Engineer: How does the starting minibinder sit on its target, a dual specificity protein phosphatase family protein from Bacillales?

Target: MNIVEMIPHQLYIGGKIKNSDLEFIYNHITAIINLRTEPDLLPFNFNQIVMVWTPLTISSTPGVNWTIKMTKLISRLIDSKHIVFLHDTIGIQRLGFVITAFYMYRFNLTRDQALALIRQKKSNINPPENYMNLLLEFEATLQRS

Starting design: MSKKADYIVIRHKALPPEVLEGHIKKAEELIEKLKKNGIDASDQEKLLKILKMMLEAVKAGDNEESEYEA

In silico complex, binder last:
């Protein structure tokens, strides 16, 4: 199974959805956040699910305003008792950016503190350098608010 | 009450038209396959509607951040 539990009953992360993931997702996930440039084309209807598709590219960042909106969205889903699956293609780079930003916002952490905690559960998380710079910009924004 | 997916698409940057056209073709193929096998494709049809809306926006030169729902 290509899915990692980050926060029990709240937040799971991974890469592109594979056939081996479908049973877990159907039975346990109530919100999917897809960061890939490709939509999730699933071969069945869900009973009830929130499908968020917000494509990111490796080559360019979405900016601080998007980062604020996304971390607030993830928090609202979790506070509304959704079980969130957050994913990109490989589960390393764009996912690494988003999960790090979310930990910074949710738990009041610096970028490096968040990344250290995340890597305890998924050690290969590694946001690209341009996204690492955006995380510093985001950190400064969180400190001013 | 509806038992269907709620789709939300948050586009921070326009995808190239040829990429969107490829996604549309794949979605159409999946929908056809599901219907041929008697499977409800309404969730996939919502996604197809959004993809077509995104393609029209990109062809019109809209590169702004956008949100789509179905």
């Amino acid at each position: 199974m290509n899915i990692v539990e980050m926060i029990p009953h709240q937040l799971y992360i991974g890469g592109k959805i594979k056939n081996s993931d479908l049973e877990f997702i159907y039975n346990h996930i109530t919100a999917i956040i897809n960061l890939r440039t490709e939509p999730d084309l699933l071969p069945f209807n869900f009973n009830q699910i929130v499908m968020v598709w917000t494509p990111l590219t490796i080559s360019s960042t979405p900016g601080v305003n998007w980062t604020i909106k996304m971390t607030k969205l993830i928090s609202r889903l979790i506070d509304s008792k959704h079980i969130v699956f957050l994913h990109d293609t490989i589960g390393i780079q764009r996912l690494g950016f988003v999960i790090t930003a979310f930990y910074m916002y949710r738990f009041n952490l610096t970028r490096d503190q968040a990344l250290a905690l995340i890597r305890q559960k998924k050690s290969n998380i590694n946001p690209p350098e341009n996204y690492m710079n955006l995380l510093l910009e985001f950190e400064a924004t969180l400190q001013r608010s | 009450m509806s038992k269907k997916a709620d789709y939300i698409v948050i586009r921070h940057k326009a995808l190239p038209p040829e990429v969107l056209e490829g996604h549309i073709k794949k979605a159409e193929e999946l929908i056809e396959k599901l219907k041929k096998n008697g499977i409800d494709a309404s969730d996939q049809e919502k996604l197809l509607k959004i993809l077509k809306m995104m393609l029209e926006a990109v062809k019109a030169g809209d590169n702004e951040e956008s949100e789509y729902e179905a």

Analyst: Every structure and outcome here is a computed prediction, with nothing measured. The binder's first strand pairs, backbone to backbone, with the target strand carrying Met51 and Trp53. Binder Val9, Leu15, Leu47, Leu51 and Met54 gather around that tryptophan. The binder's two helices cover the target loop from Thr37 to Phe46, and its Glu65 forms a salt bridge with target Lys69.

Engineer: With that as the current lead, what does L34W do?

Analyst: Predicted affinity falls, so the swap is dropped. Leu34, in the binder's first helix, rests against target Pro43. Tryptophan reaches target Leu42 too, but binder Asp43 stops leaning on target Asn45. The larger ring may disturb the fit along this loop.

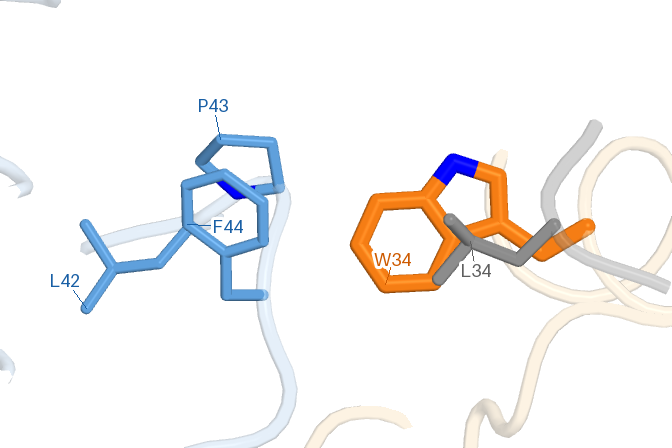
L34W beside target Leu42, Pro43 and Phe44, with the old side chain gray, the new one orange and the target's residues blue. These views use one predicted model apiece and draw its polar contacts as dashes; the description keeps to bonds found in a majority of the models.

Engineer: What about K4R with I8G?

Analyst: That design ranks worse and is set aside. In a binder loop, Arg4 only grazes target Gln48, where lysine had no steady partner. Gly8 keeps the strand's backbone hydrogen bonds but loses isoleucine's contact with target Val52. That loss and glycine's flexibility are plausible causes, though neither swap is isolated.

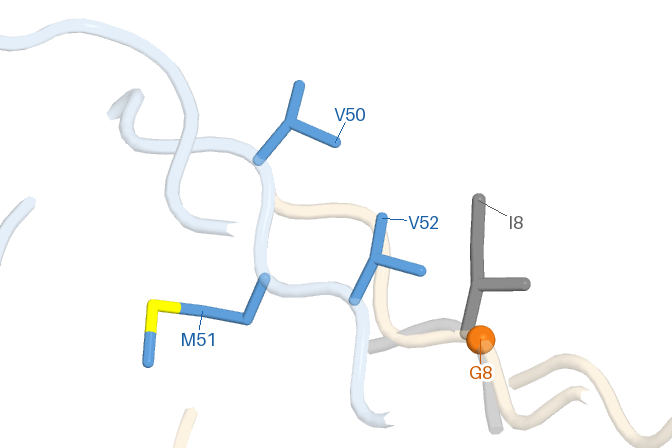
I8G beside target Val50, Met51 and Val52.

Engineer: And L34I with L47P?

Analyst: Predicted affinity falls sharply, and the start remains the current lead. Binder Ile34 loses target Pro43. In the second helix, Pro47 meets target Leu41 instead of Pro39 and Trp53. Proline lacks the backbone hydrogen a helix needs, so it may distort the fold as well.

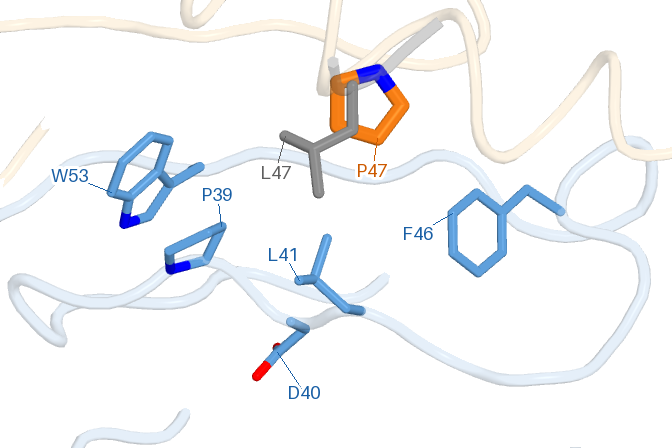
L47P among target Pro39, Leu41, Phe46 and Trp53.

Engineer: How do K26R and L30K fare?

Analyst: They are predicted to weaken binding and are not kept. Both first-helix positions lose contact with target Leu41. Binder Leu34, Gln44 and Leu47 also let go of target Pro43, Leu42 and Trp53, respectively. A charged lysine probably covers this greasy patch less well than leucine.

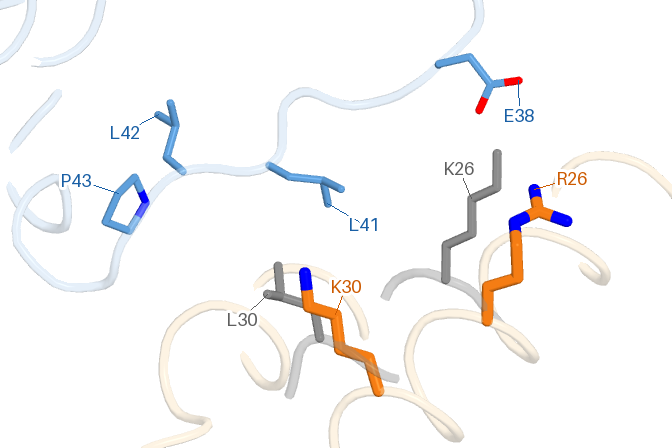
L30K and K26R near target Glu38, Leu41, Leu42 and Pro43.

Engineer: What happens with Y7W and I10K?

Analyst: The design is far less likely to bind, by the model, and is discarded. In the current lead's first strand, Tyr7 lies against target Met51, while Ile10 hydrogen-bonds through its backbone to target Trp53 and Thr54. The variant cannot be placed reliably, so there are no new contacts to explain the result.

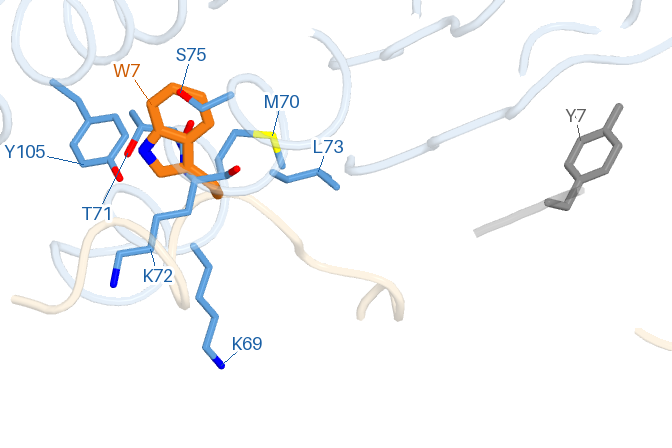
Y7W, laid onto the earlier design's pose, with target residues including Lys69, Met70, Leu73 and Tyr105.

Engineer: And S42G together with L51F?

Analyst: That ranks far worse, so neither stays. In the binder's second helix, Gly42 gives up serine's faint touch on target Asn45. Phe51 keeps target Trp53 and adds Pro39, but binder Leu47 loses both. The ring may crowd out its neighbor, and glycine may loosen the helix.

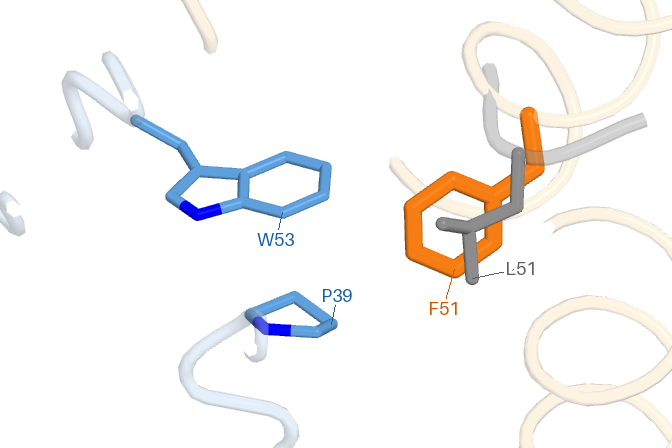
L51F beside target Pro39 and Trp53.

Engineer: What do A27L and L47R do?

Analyst: They are predicted to destabilize the complex severely and are dropped. Binder Ala27 originally just brushes target Leu41, while Leu47 sits against target Pro39 and Trp53. No dependable arrangement emerges for the variant. A charge in that hydrophobic cluster could be responsible, as could extra bulk at position 27.

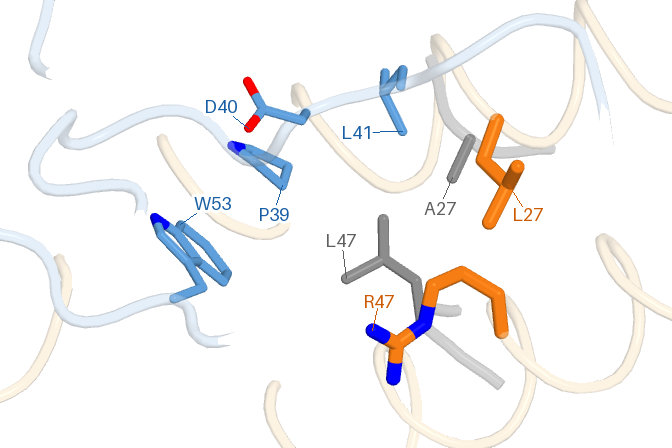
L47R and A27L, laid onto the earlier design's pose, with target Pro39, Asp40, Leu41 and Trp53.

Engineer: How about I10T alone?

Analyst: Predicted affinity is about unchanged, so the current lead stands. Binder Thr10 keeps the backbone pairing with target Trp53 and hydrogen-bonds to Thr54. Binder Lys3 gains a backbone bond with target Gln48, while binder Leu47 leaves the tryptophan. Threonine branches like isoleucine, which probably suits the strand.

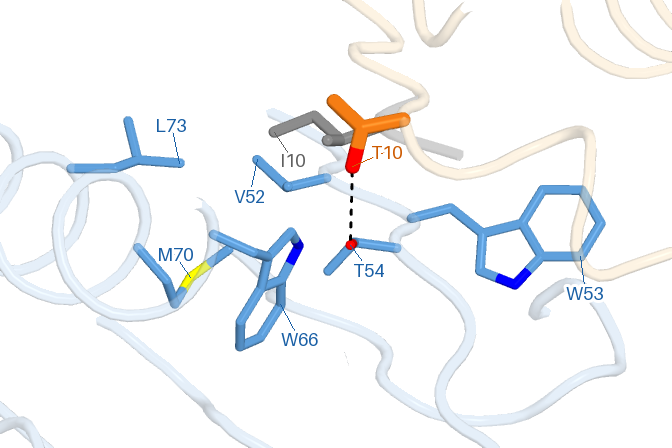
I10T near target Val52, Trp53, Thr54 and Trp66.

Engineer: What about Y7W with L51M?

Analyst: Predicted affinity rises, and this becomes the current lead. Binder Trp7 and Met51 keep their predecessors' partners, target Met51 and Trp53 respectively. Binder His23 now also meets target Trp53, and binder Ala27 settles against target Leu41. A broader ring and a flexible methionine may improve the fit, though neither can take sole credit. The result also suggests that I10K was the trouble in the earlier pairing with Y7W.

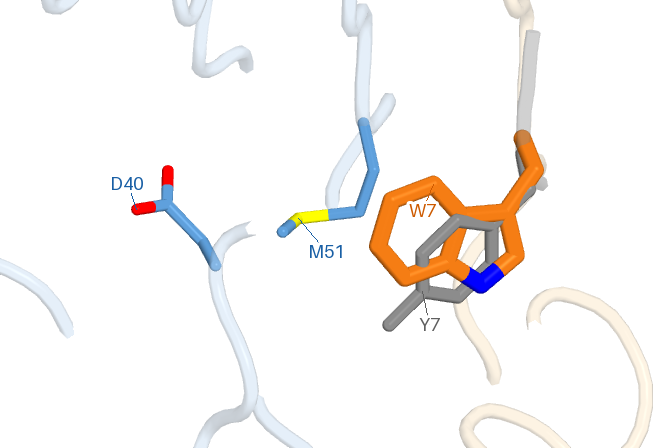
Y7W beside target Asp40 and Met51.

Engineer: What does D43N do on that background?

Analyst: It is predicted to strengthen binding and is carried forward. Asp43, in the binder's second helix, leans on target Asn45. Asparagine instead lies against target Asn47, hydrogen-bonding to it and to the backbone of Phe46. Its amide can donate hydrogen bonds, which aspartate's carboxylate cannot, and that may suit this loop.

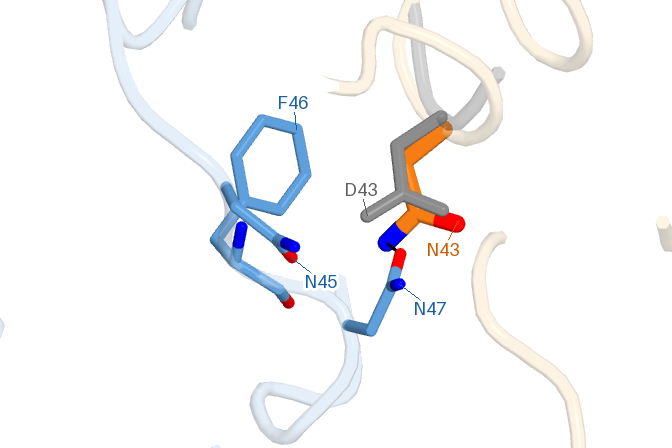
D43N beside target Asn45, Phe46 and Asn47.

Engineer: And A5I with R11A?

Analyst: The design ranks better and takes over as the current lead. Binder loop position 5 only skims target Val50, before and after. On the strand, Ala11 lightly touches target Pro55, where arginine had no steady contact. Binder Met54 regains target Trp53, while binder Asn43 loses its bond to target Phe46. These shifts do not clearly explain the gain.

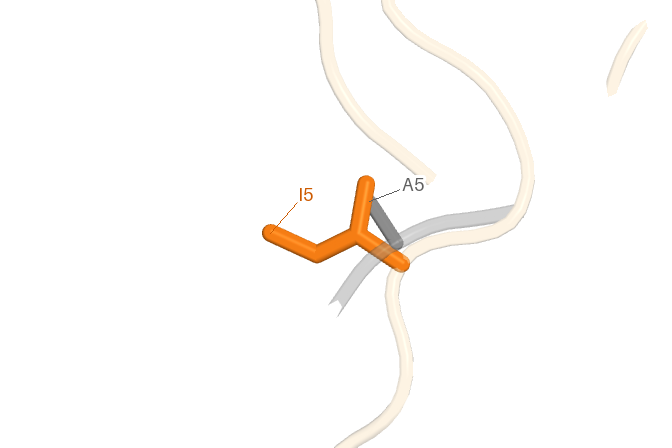
A5I, with no target residue close enough to be drawn.

Engineer: How do W7F and Q44Y compare?

Analyst: They make binding less likely, by the model, and are not adopted. Binder Phe7 still meets target Met51. In the second helix, Tyr44 keeps glutamine's bond to the backbone of target Leu42 and presses against Leu41 and Leu42. Although binder Asn43 gains a bond to target Asn47, binder Leu15, Ala27 and Leu34 lose target Thr37, Leu41 and Pro43, respectively. Tyrosine's bulk may push the loop away.

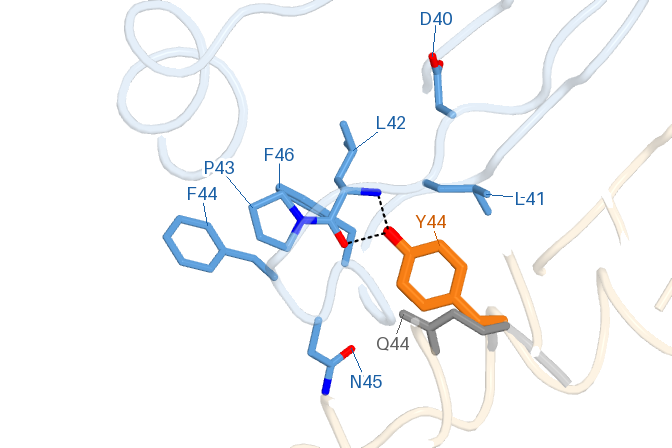
Q44Y along the target loop from Asp40 to Phe46.

Engineer: What comes of L30M and E67L?

Analyst: The design ranks about level, leaving the current lead in place. Binder Met30 covers target Leu41 and Pro43 as leucine does, and binder Ile39 picks up target Phe44. In the second strand, Leu67 loses glutamate's salt bridge to target Lys69. Either both swaps matter little or their effects cancel.

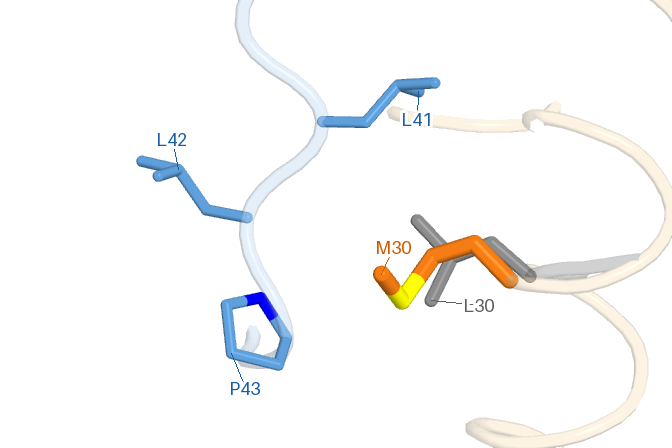
L30M beside target Leu41, Leu42 and Pro43.

Engineer: And E65L by itself?

Analyst: Predicted affinity holds roughly steady, and the swap is not kept. This binder loop position trades its salt bridge with target Lys69 for a glancing contact. The bridge seems to add little, perhaps because binder Glu67 also pairs with that lysine.

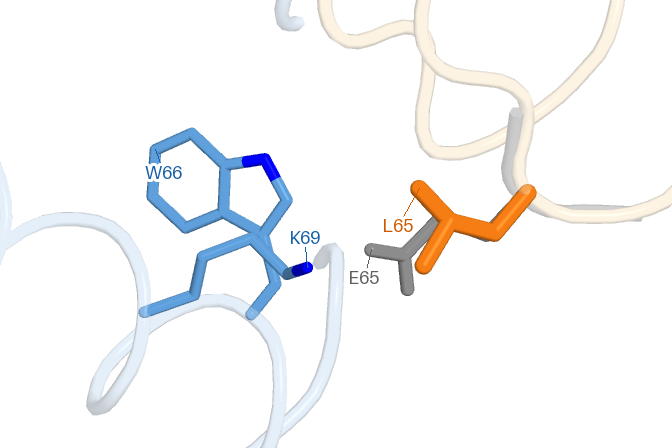
E65L beside target Trp66 and Lys69.

Engineer: What about D40G with E65H?

Analyst: The complex is predicted to be about as stable, so the current lead stays. Binder loop position 40 grazes target Asn45 either way, and His65 forfeits the bridge to target Lys69. Binder Ser42 gains a hydrogen bond to target Asn47, binder Ile10 exchanges packing for a backbone bond at target Thr54, and binder His12 leaves target Trp66. Neither acidic side chain appears essential.

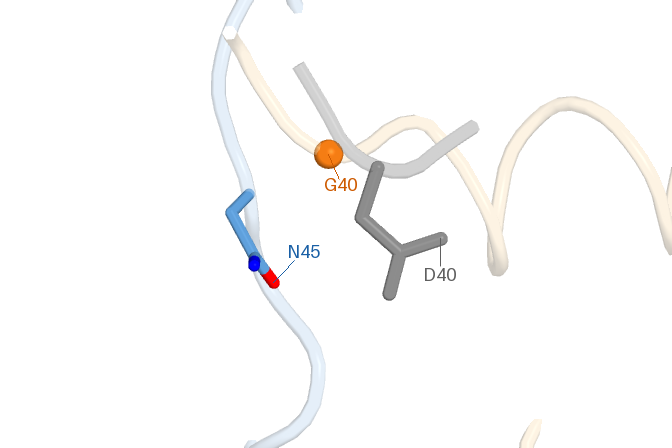
D40G beside target Asn45.

Engineer: How does K13F with Q44R turn out?

Analyst: The pair is predicted to weaken binding greatly and is rejected. In the current lead, loop residue Lys13 scarcely reaches target Ser60, and Gln44 bonds to the backbone of target Leu42. The variant has no trustworthy placement. Arginine may fit poorly against that loop, but the phenylalanine cannot be ruled out.

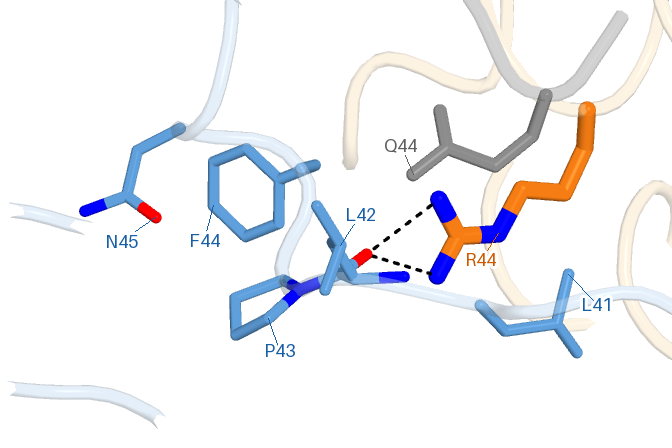
Q44R beside the target loop from Leu41 to Asn45.

Engineer: Which design is best overall?

Analyst: The one carrying A5I, Y7W, R11A, D43N and L51M. It ranks far better than the start, and its interface is predicted with confidence.

Final design: MSKKIDWIVIAHKALPPEVLEGHIKKAEELIEKLKKNGIDASNQEKLLKIMKMMLEAVKAGDNEESEYEA

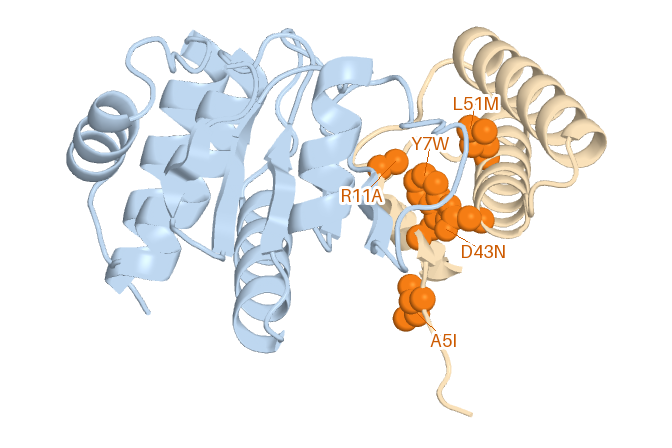
The whole final complex, target pale blue and binder pale orange, with the side chains that differ from the start as orange spheres.

Engineer: So what does this target want from a binder?

Analyst: The predictions favor a binder strand, positions 6 to 10, paired with target Met51 through Trp53. It carries an aromatic at 7, tryptophan in the best design, isoleucine at 8 against target Val52, and a branched isoleucine or threonine at 10. Around target Trp53 they favor a largely hydrophobic cradle of binder Val9, Leu15, His23, Leu47, Met51 and Met54. Over target Leu41 and Pro43 they favor modest nonpolar side chains at binder 27, 30 and 34. Neutral amides suit binder 43 and 44, although Asn43's hydrogen bonds do not persist in the final design. Either salt bridge to target Lys69 looks individually dispensable.

The predictions disfavor positive charge at binder 10, 30, 44 or 47, large rings at 34, 44 or 51, glycine in the paired strand, and glycine or proline in the second helix. Most of those warnings come from paired swaps, so the blame on any single residue is an inference.